Mutating a nanobody against a Lithospermum GCK domain protein

The target is a GCK domain-containing protein from Lithospermum erythrorhizon, possibly just one domain of it. The site is mostly helical, with hydrophobic side chains interspersed among polar and charged ones.

Target sequence: MKTTVNFSVWNKLKLIAEDERERKIETKVAVFKFMRDGKCSEEFNEVHKCVTQFQHNDELRKSKCSDAYLALTKCCLTHKDYYWPILLKDKRASDDFFEQLVIKHKKEREQFLQDLKRN

Starting nanobody: QVQLVESGGGLVQAGGSLKVSCAASGRTVRDYILAWFRQAPGKEREFVSGINGNGGALYADSVKGRFTISRDNTKNTVSLQMDSLKPEDTAVYYCAAIRLYFTSDFELIFELYWGQGTQVTVSS

Co-folded model of the target and the binder:
Amino acid sequence: MKTTVNFSVWNKLKLIAEDERERKIETKVAVFKFMRDGKCSEEFNEVHKCVTQFQHNDELRKSKCSDAYLALTKCCLTHKDYYWPILLKDKRASDDFFEQLVIKHKKEREQFLQDLKRN
Amino acid sequence: QVQLVESGGGLVQAGGSLKVSCAASGRTVRDYILAWFRQAPGKEREFVSGINGNGGALYADSVKGRFTISRDNTKNTVSLQMDSLKPEDTAVYYCAAIRLYFTSDFELIFELYWGQGTQVTVSS
């Protein structure tokens, strides 16, 4: 389909969409690291393996992974002092926490690369 | 939206039994974890028992062997049978419907709904 927007506007919209997708990927990586670094890492790893194993079948994933989800849920609720960012009903507050975590990881990676260049 | 209403609380003597129930409305909760929490005066709300859509169940150590959780997906309900009750089981018991899962795109989703609670009092 030929769009009704001019070519320059179309390219800007495409770049905005790609930037948003990349930020979502970075946030998912931050959530993954956060879950793995906490006391519920084993429960999280079991959920991750199960979801990956059944990723192409929604109904089977629901049934086969339900025990893993129960264990992870119990563990996270037991350790709320650490896991509170994923247990918030306020999605904006949860998103803000992980966006700041992404910024921290980027600063740490930049410092690590600078240290390598000195050596 | 999910709304949860507990029932069946009351006063019972130590060593006795009581069954609390929770009815969900607004949508079916078949793929939610249904759970019971309790809160004694001056204490934090604590996990008691949870049951997934397949009937897999977990219990807090303090109630294991005495309490039995069950669900009826046709009636959209969860129940907790409490046997061998002790004075330390005295609390407000809250029903919860929980969904913590990852989408196929590995995005974390958390949903939690609470009931208003039902009082259970175990006298000496």

Numbering is sequential along each chain and follows no antibody scheme. All structures and outcomes here are computed, with no affinities measured. Each variant is made from, and compared with, the parent sequence, meaning the best design so far.

1. The first variant changes L to N at position 100 and F to W at position 102, both in CDR3. L100 rests on target L72 and T73, while F102 touches target F44 and makes a backbone hydrogen bond to Y69. Predicted binding is far weaker, and no reliable pose emerges. Lost hydrophobic contact or crowding by tryptophan could be responsible.

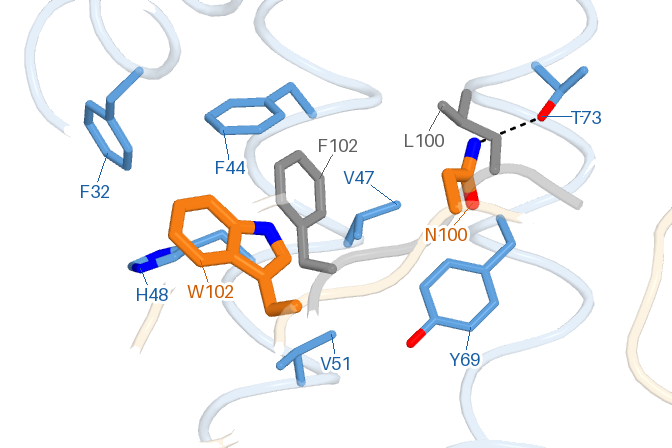
L to N at 100 and F to W at 102 near target F44, Y69 and T73, with old side chains gray, new ones orange and target residues blue. Dashes in these pictures mark polar contacts in a single prediction; the text goes by what most predictions agree on, which may be fewer bonds.

2. Next is L to Y at position 100 alone, replacing the leucine against target L72 and T73. This is predicted to diminish binding sharply. The model cannot place the nanobody with confidence, perhaps because the site has no room for a large ring with a polar tip.

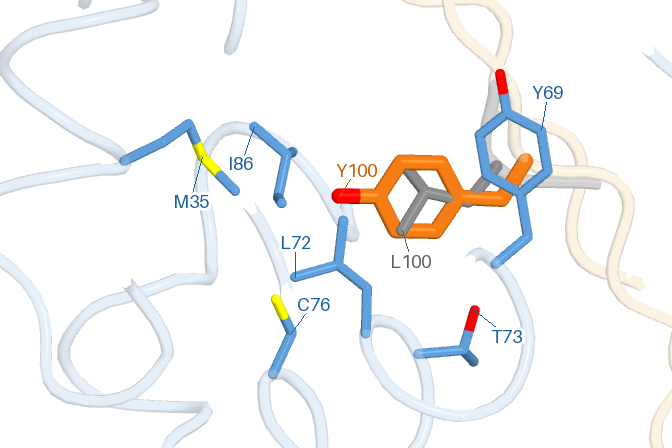
L to Y at 100, with target M35, L72, T73 and I86.

3. G to R at position 56 replaces a CDR2 glycine that only grazes target D67 and L70. Predicted binding is improved, and this becomes the parent sequence. The arginine lies against both residues and forms a salt bridge with D67, which probably explains the gain. Binder Y59 also picks up a backbone hydrogen bond to target K74.

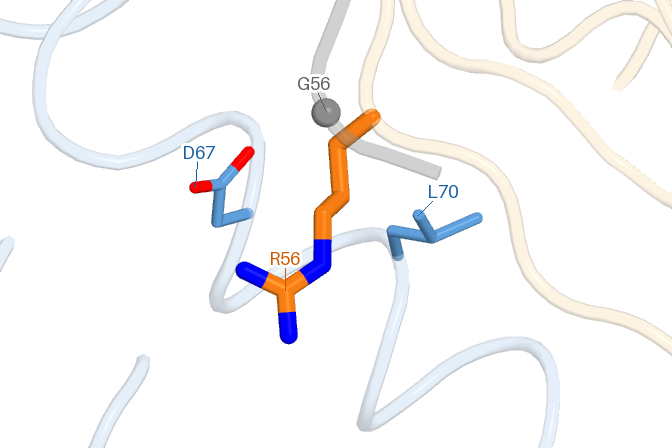
G to R at 56, with target D67 and L70.

4. F to H at position 106 alters a ring that now only brushes target K28, V51, T52 and Q55. The variant is much less likely to bind, by the model. Histidine makes similarly faint contact with target K28, F32 and Q55, so the local contacts don't explain such a large drop.

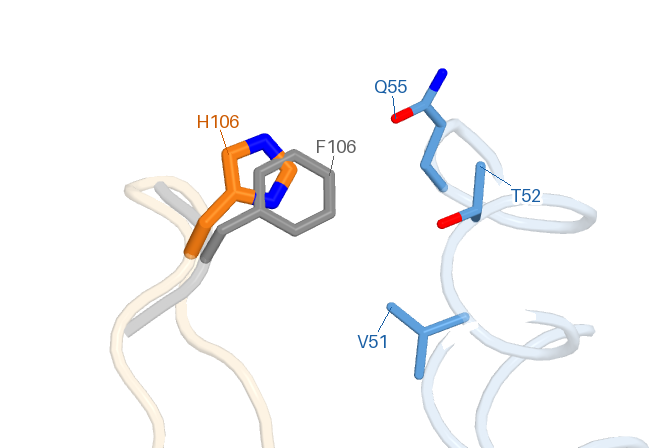
F to H at 106, with target V51, T52 and Q55.

5. L to E at position 100 comes with L to V at position 108. The first leucine touches target L72, and the second V31 and M35. Predicted binding is greatly reduced, with no dependable pose. A charge in hydrophobic surroundings is a plausible cause, though shortening residue 108 may also matter.

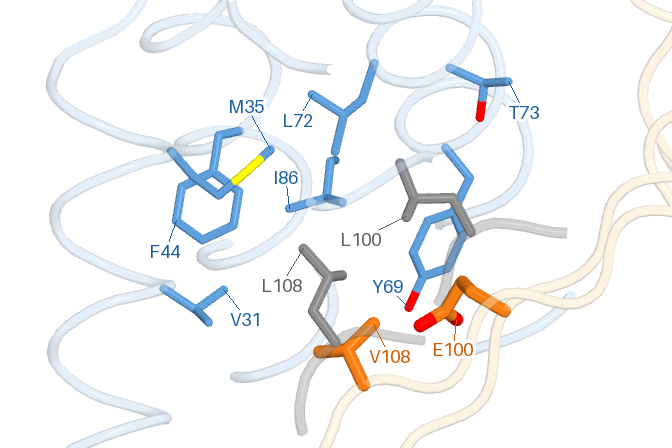
L to E at 100 and L to V at 108, overlaid on the parent's pose, with target V31, M35 and L72.

6. This variant pairs R to S at position 30 with L to F at position 58. R30 has no persistent target contact, while L58 sits on target L70 and K74. The pair is expected to reduce affinity. S30 stays out of contact, F58 keeps only L70, and binder N52 and N54 lose hydrogen bonds to the target backbone. The ring may displace CDR2, but its effect isn't isolated.

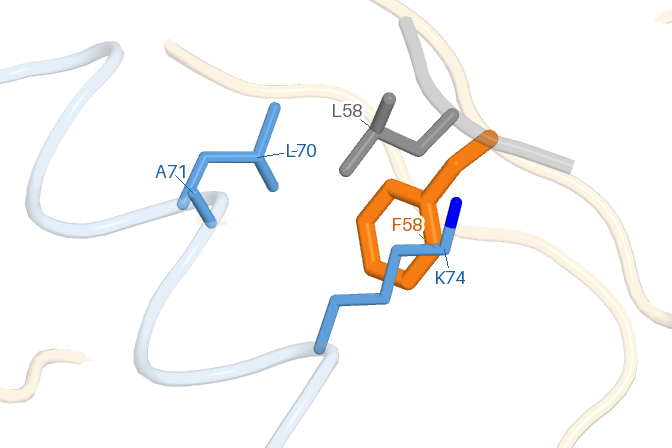
L to F at 58, with target L70, A71 and K74.

7. N to H at position 54 replaces an asparagine that hydrogen bonds to the backbone of target S63. Predicted binding is weaker. Histidine touches S63 without that bond, and binder N52 loses its bond to the backbone of target S66. The smaller amide seems to fit this polar network better.

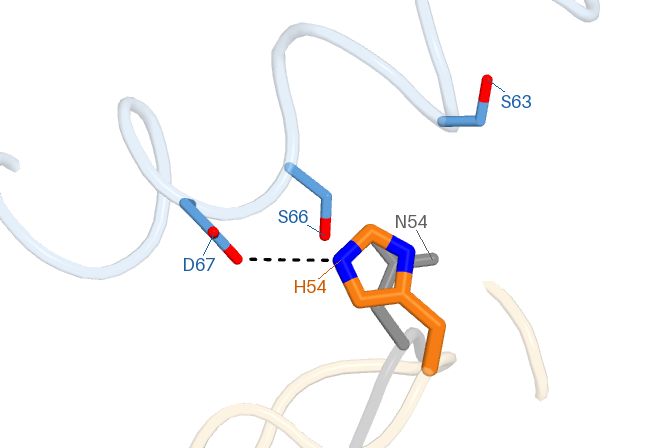
N to H at 54, with target S63, S66 and D67.

8. Here the mutations are N to P at position 52 and D to N at position 105. N52 hydrogen bonds to target S66 and D67 and touches L70, while D105 has a backbone hydrogen bond with target K28. Predicted binding is much weaker, and the pose is uncertain. Proline cannot reproduce asparagine's hydrogen bonds, although the lost charge at 105 could contribute too.

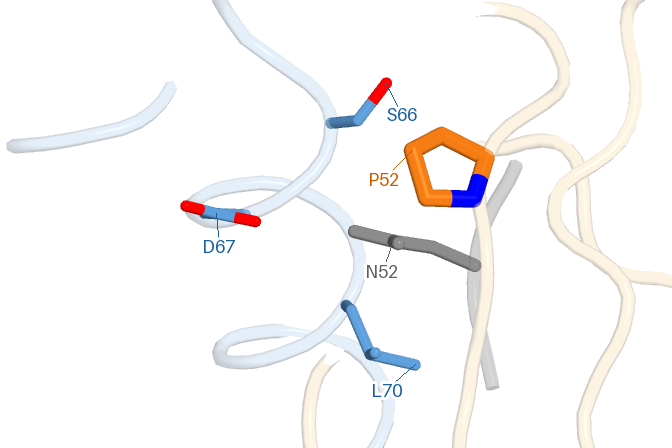
N to P at 52, with target S66, D67 and L70.

9. N to S at position 52 and L to R at position 58 alter the residues bonding to target S66 and D67 and resting on L70 and K74, respectively. Together they are predicted to diminish binding severely, leaving no trustworthy pose. Serine may be too short for those bonds, or arginine may be repelled by K74.

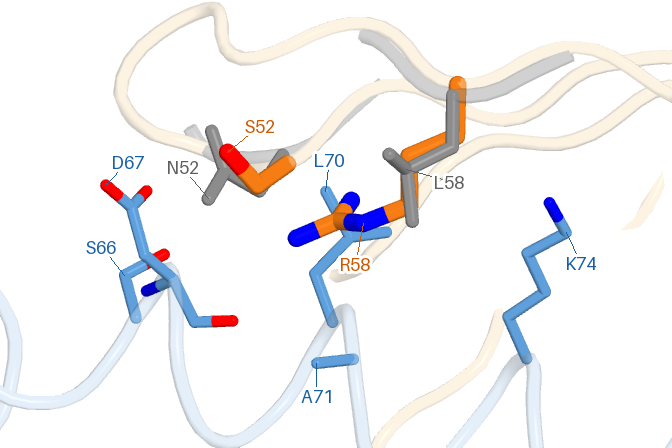
N to S at 52 and L to R at 58, overlaid on the parent's pose, with target S66, D67, L70 and K74.

10. Y to R at position 101 accompanies L to E at position 112. Y101 leans on target Y69, and L112 has no lasting contact. The pair is expected to enhance affinity, and both mutations enter the parent sequence. R101 still touches Y69, E112 reaches target K89, and binder E107 gains a salt bridge to target K28. Better charge matching may help, but neither mutation can be credited alone.

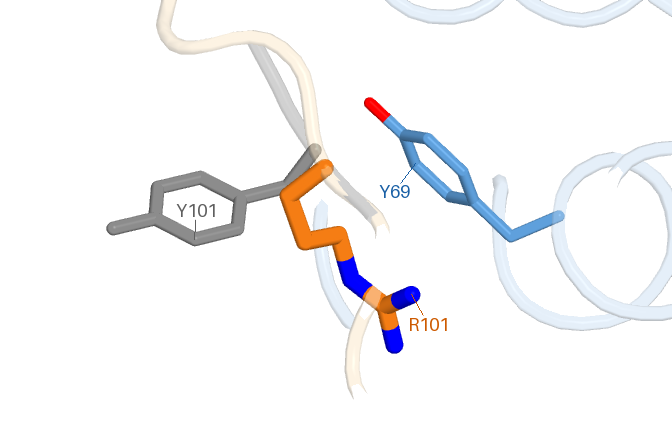
Y to R at 101, with target Y69.

11. L to V at position 58 shortens the side chain against target L70 and K74. Predicted binding is essentially unchanged, so the parent sequence stays. Valine keeps both contacts, suggesting that a smaller aliphatic group is enough.

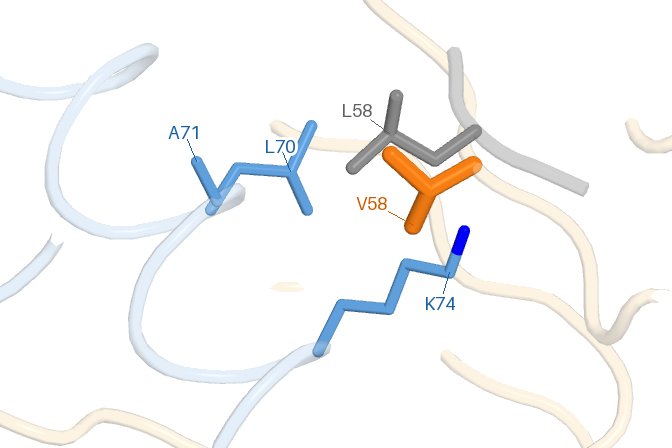
L to V at 58, with target L70, A71 and K74.

12. S to P at position 104 is combined with E to M at position 107. S104 makes a backbone hydrogen bond with target Q55, and E107 pairs with target K28. Predicted binding is strongly reduced. Proline only skims target Q55 and R61, and methionine finds no stable partner. Variant 11 loses the K28 salt bridge at no evident cost, which hints at proline distorting the loop without proving it.

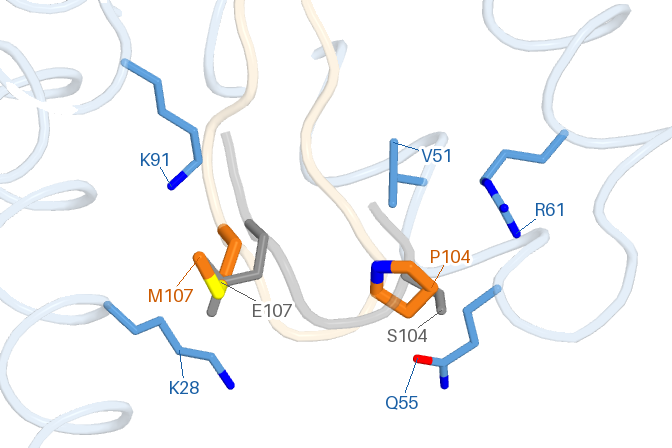
S to P at 104 and E to M at 107, with target K28, Q55 and R61.

13. This variant has G to Y at position 50 and E to Q at position 107. G50 scarcely reaches target L70, while E107 makes the salt bridge to target K28. It is far less likely to bind, by the model, and has no convincing pose. Tyrosine may not fit where glycine sits, and neutralizing residue 107 could add to the cost.

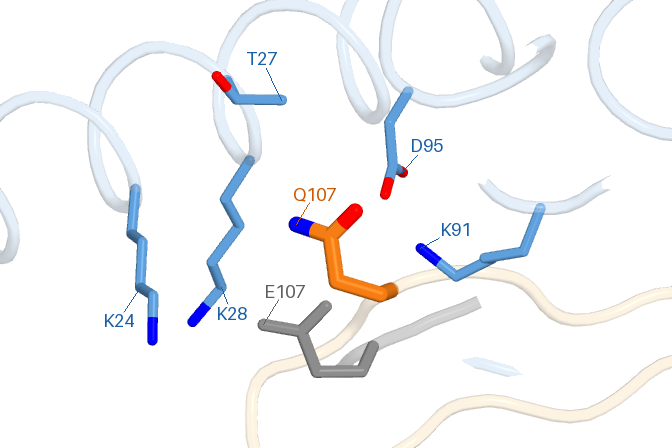
E to Q at 107, with target K28, K91 and D95.

14. L to V at position 58 returns alongside F to L at position 102. L58 contacts target L70 and K74, and F102 touches target F44 and bonds through the backbone to Y69. The pair is predicted to boost binding and joins the parent sequence. V58 holds both contacts, while L102 keeps the Y69 bond and nestles among target F32, V47, H48 and V51. Since valine alone is neutral, the gain probably comes from leucine fitting this hydrophobic pocket better than a rigid ring.

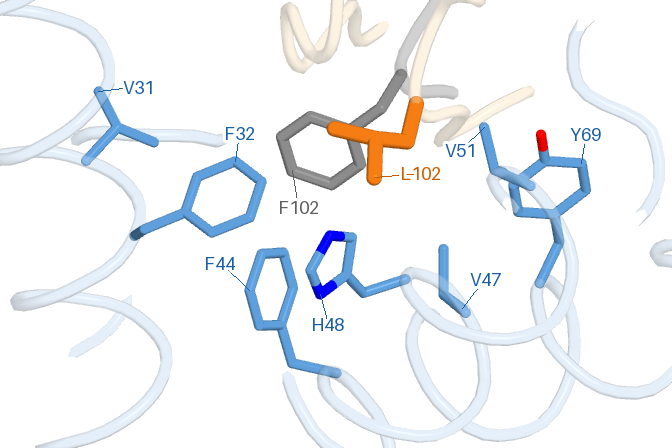
F to L at 102, with target F32, F44, V47, H48 and V51.

15. N to A at position 52 is paired with Y to G at position 59. N52 hydrogen bonds to target S66 and D67, and Y59 has a backbone bond with target K74. Predicted binding is much weaker. A52 retains only contact with target L70, G59 has no steady partner, and framework residues F37 and F47 leave target L77. Losing the hydrogen bonds may loosen this whole side, with either mutation contributing.

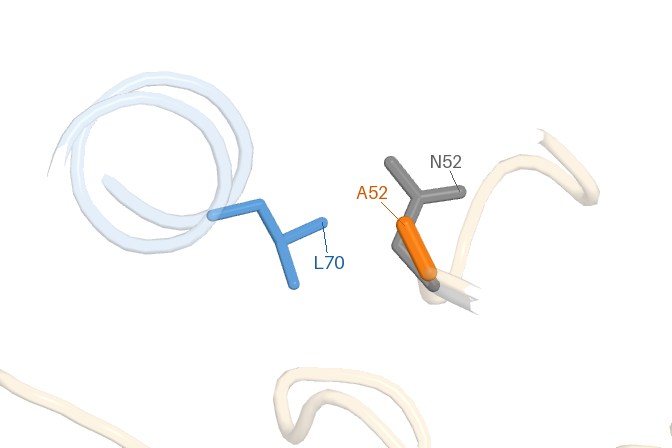
N to A at 52 beside target L70, with the parent overlaid on the variant's pose.

16. D to N at position 31 comes with L to A at position 108. D31 in CDR1 forms a salt bridge with target K62, and L108 sits among target V31, M35 and I86. These mutations are expected to reduce affinity greatly, and the model settles on no clear pose. The missing charge, the missing hydrophobic bulk or both could explain it.

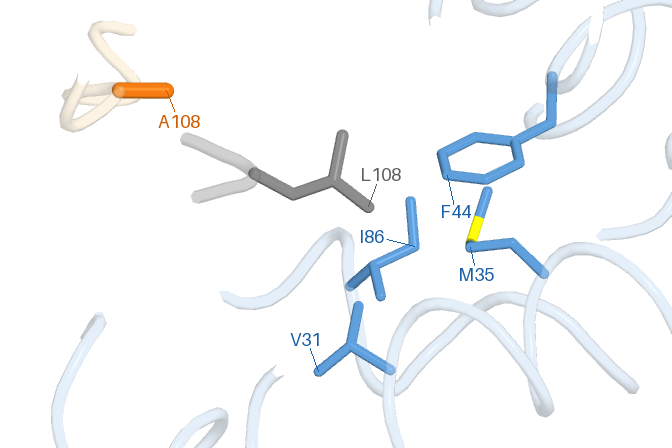
L to A at 108, overlaid on the parent's pose, with target V31, M35, F44 and I86.

17. F to Y at position 106 accompanies L to F at position 108. F106 now contacts target F32, H48, V51 and Q55, and L108 touches target V31, M35 and I86. Predicted binding is about the same, and neither mutation is kept. Y106 touches target K28, F32 and H48 and hydrogen bonds to H48, while F108 adds target F44 to leucine's contacts. Losses elsewhere, such as binder L102 leaving F32, may offset these gains.

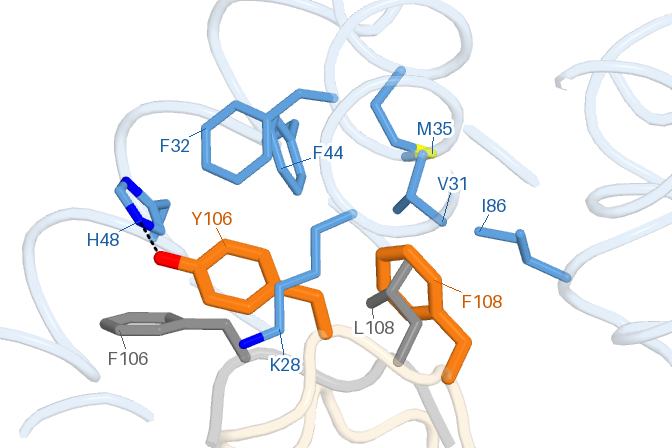
F to Y at 106 and L to F at 108, with target F32, M35, F44 and H48.

The best design overall is variant 14, carrying G to R at 56, L to V at 58, Y to R at 101, F to L at 102 and L to E at 112. Its predicted binding is far stronger than the starting nanobody's, and its interface is modelled with confidence.

Final sequence: QVQLVESGGGLVQAGGSLKVSCAASGRTVRDYILAWFRQAPGKEREFVSGINGNGRAVYADSVKGRFTISRDNTKNTVSLQMDSLKPEDTAVYYCAAIRLRLTSDFELIFEEYWGQGTQVTVSS

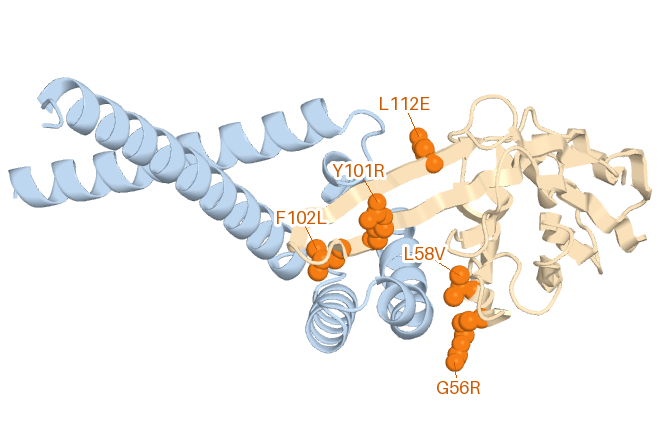
The final complex, with the target pale blue, the binder pale orange and side chains that differ from the start as orange spheres.

For this target, the predictions favor a CDR3 with well-fitted hydrophobic side chains: leucine at 100 against target L72 and I86, and leucine at 102 among target F32, V47, H48 and V51. Phenylalanine at 106 and leucine at 108 extend that surface, and tyrosine and phenylalanine are tolerated there as a pair.

In CDR2 they favor asparagines at 52 and 54 for hydrogen bonds to target S63, S66 and D67, arginine at 56 opposite D67, and valine or leucine at 58. Binder R101 and E112 are favored together, and D31 is probably worth keeping opposite target K62.

The clearest things to avoid, by the model, are tyrosine at 100 and histidine at 54 or 106. Polar residues at 100, smaller ones at 108, bulk at 50 or 58, proline at 104 and replacements for N52 or E107 also look unfavorable, though that evidence comes only from paired mutations.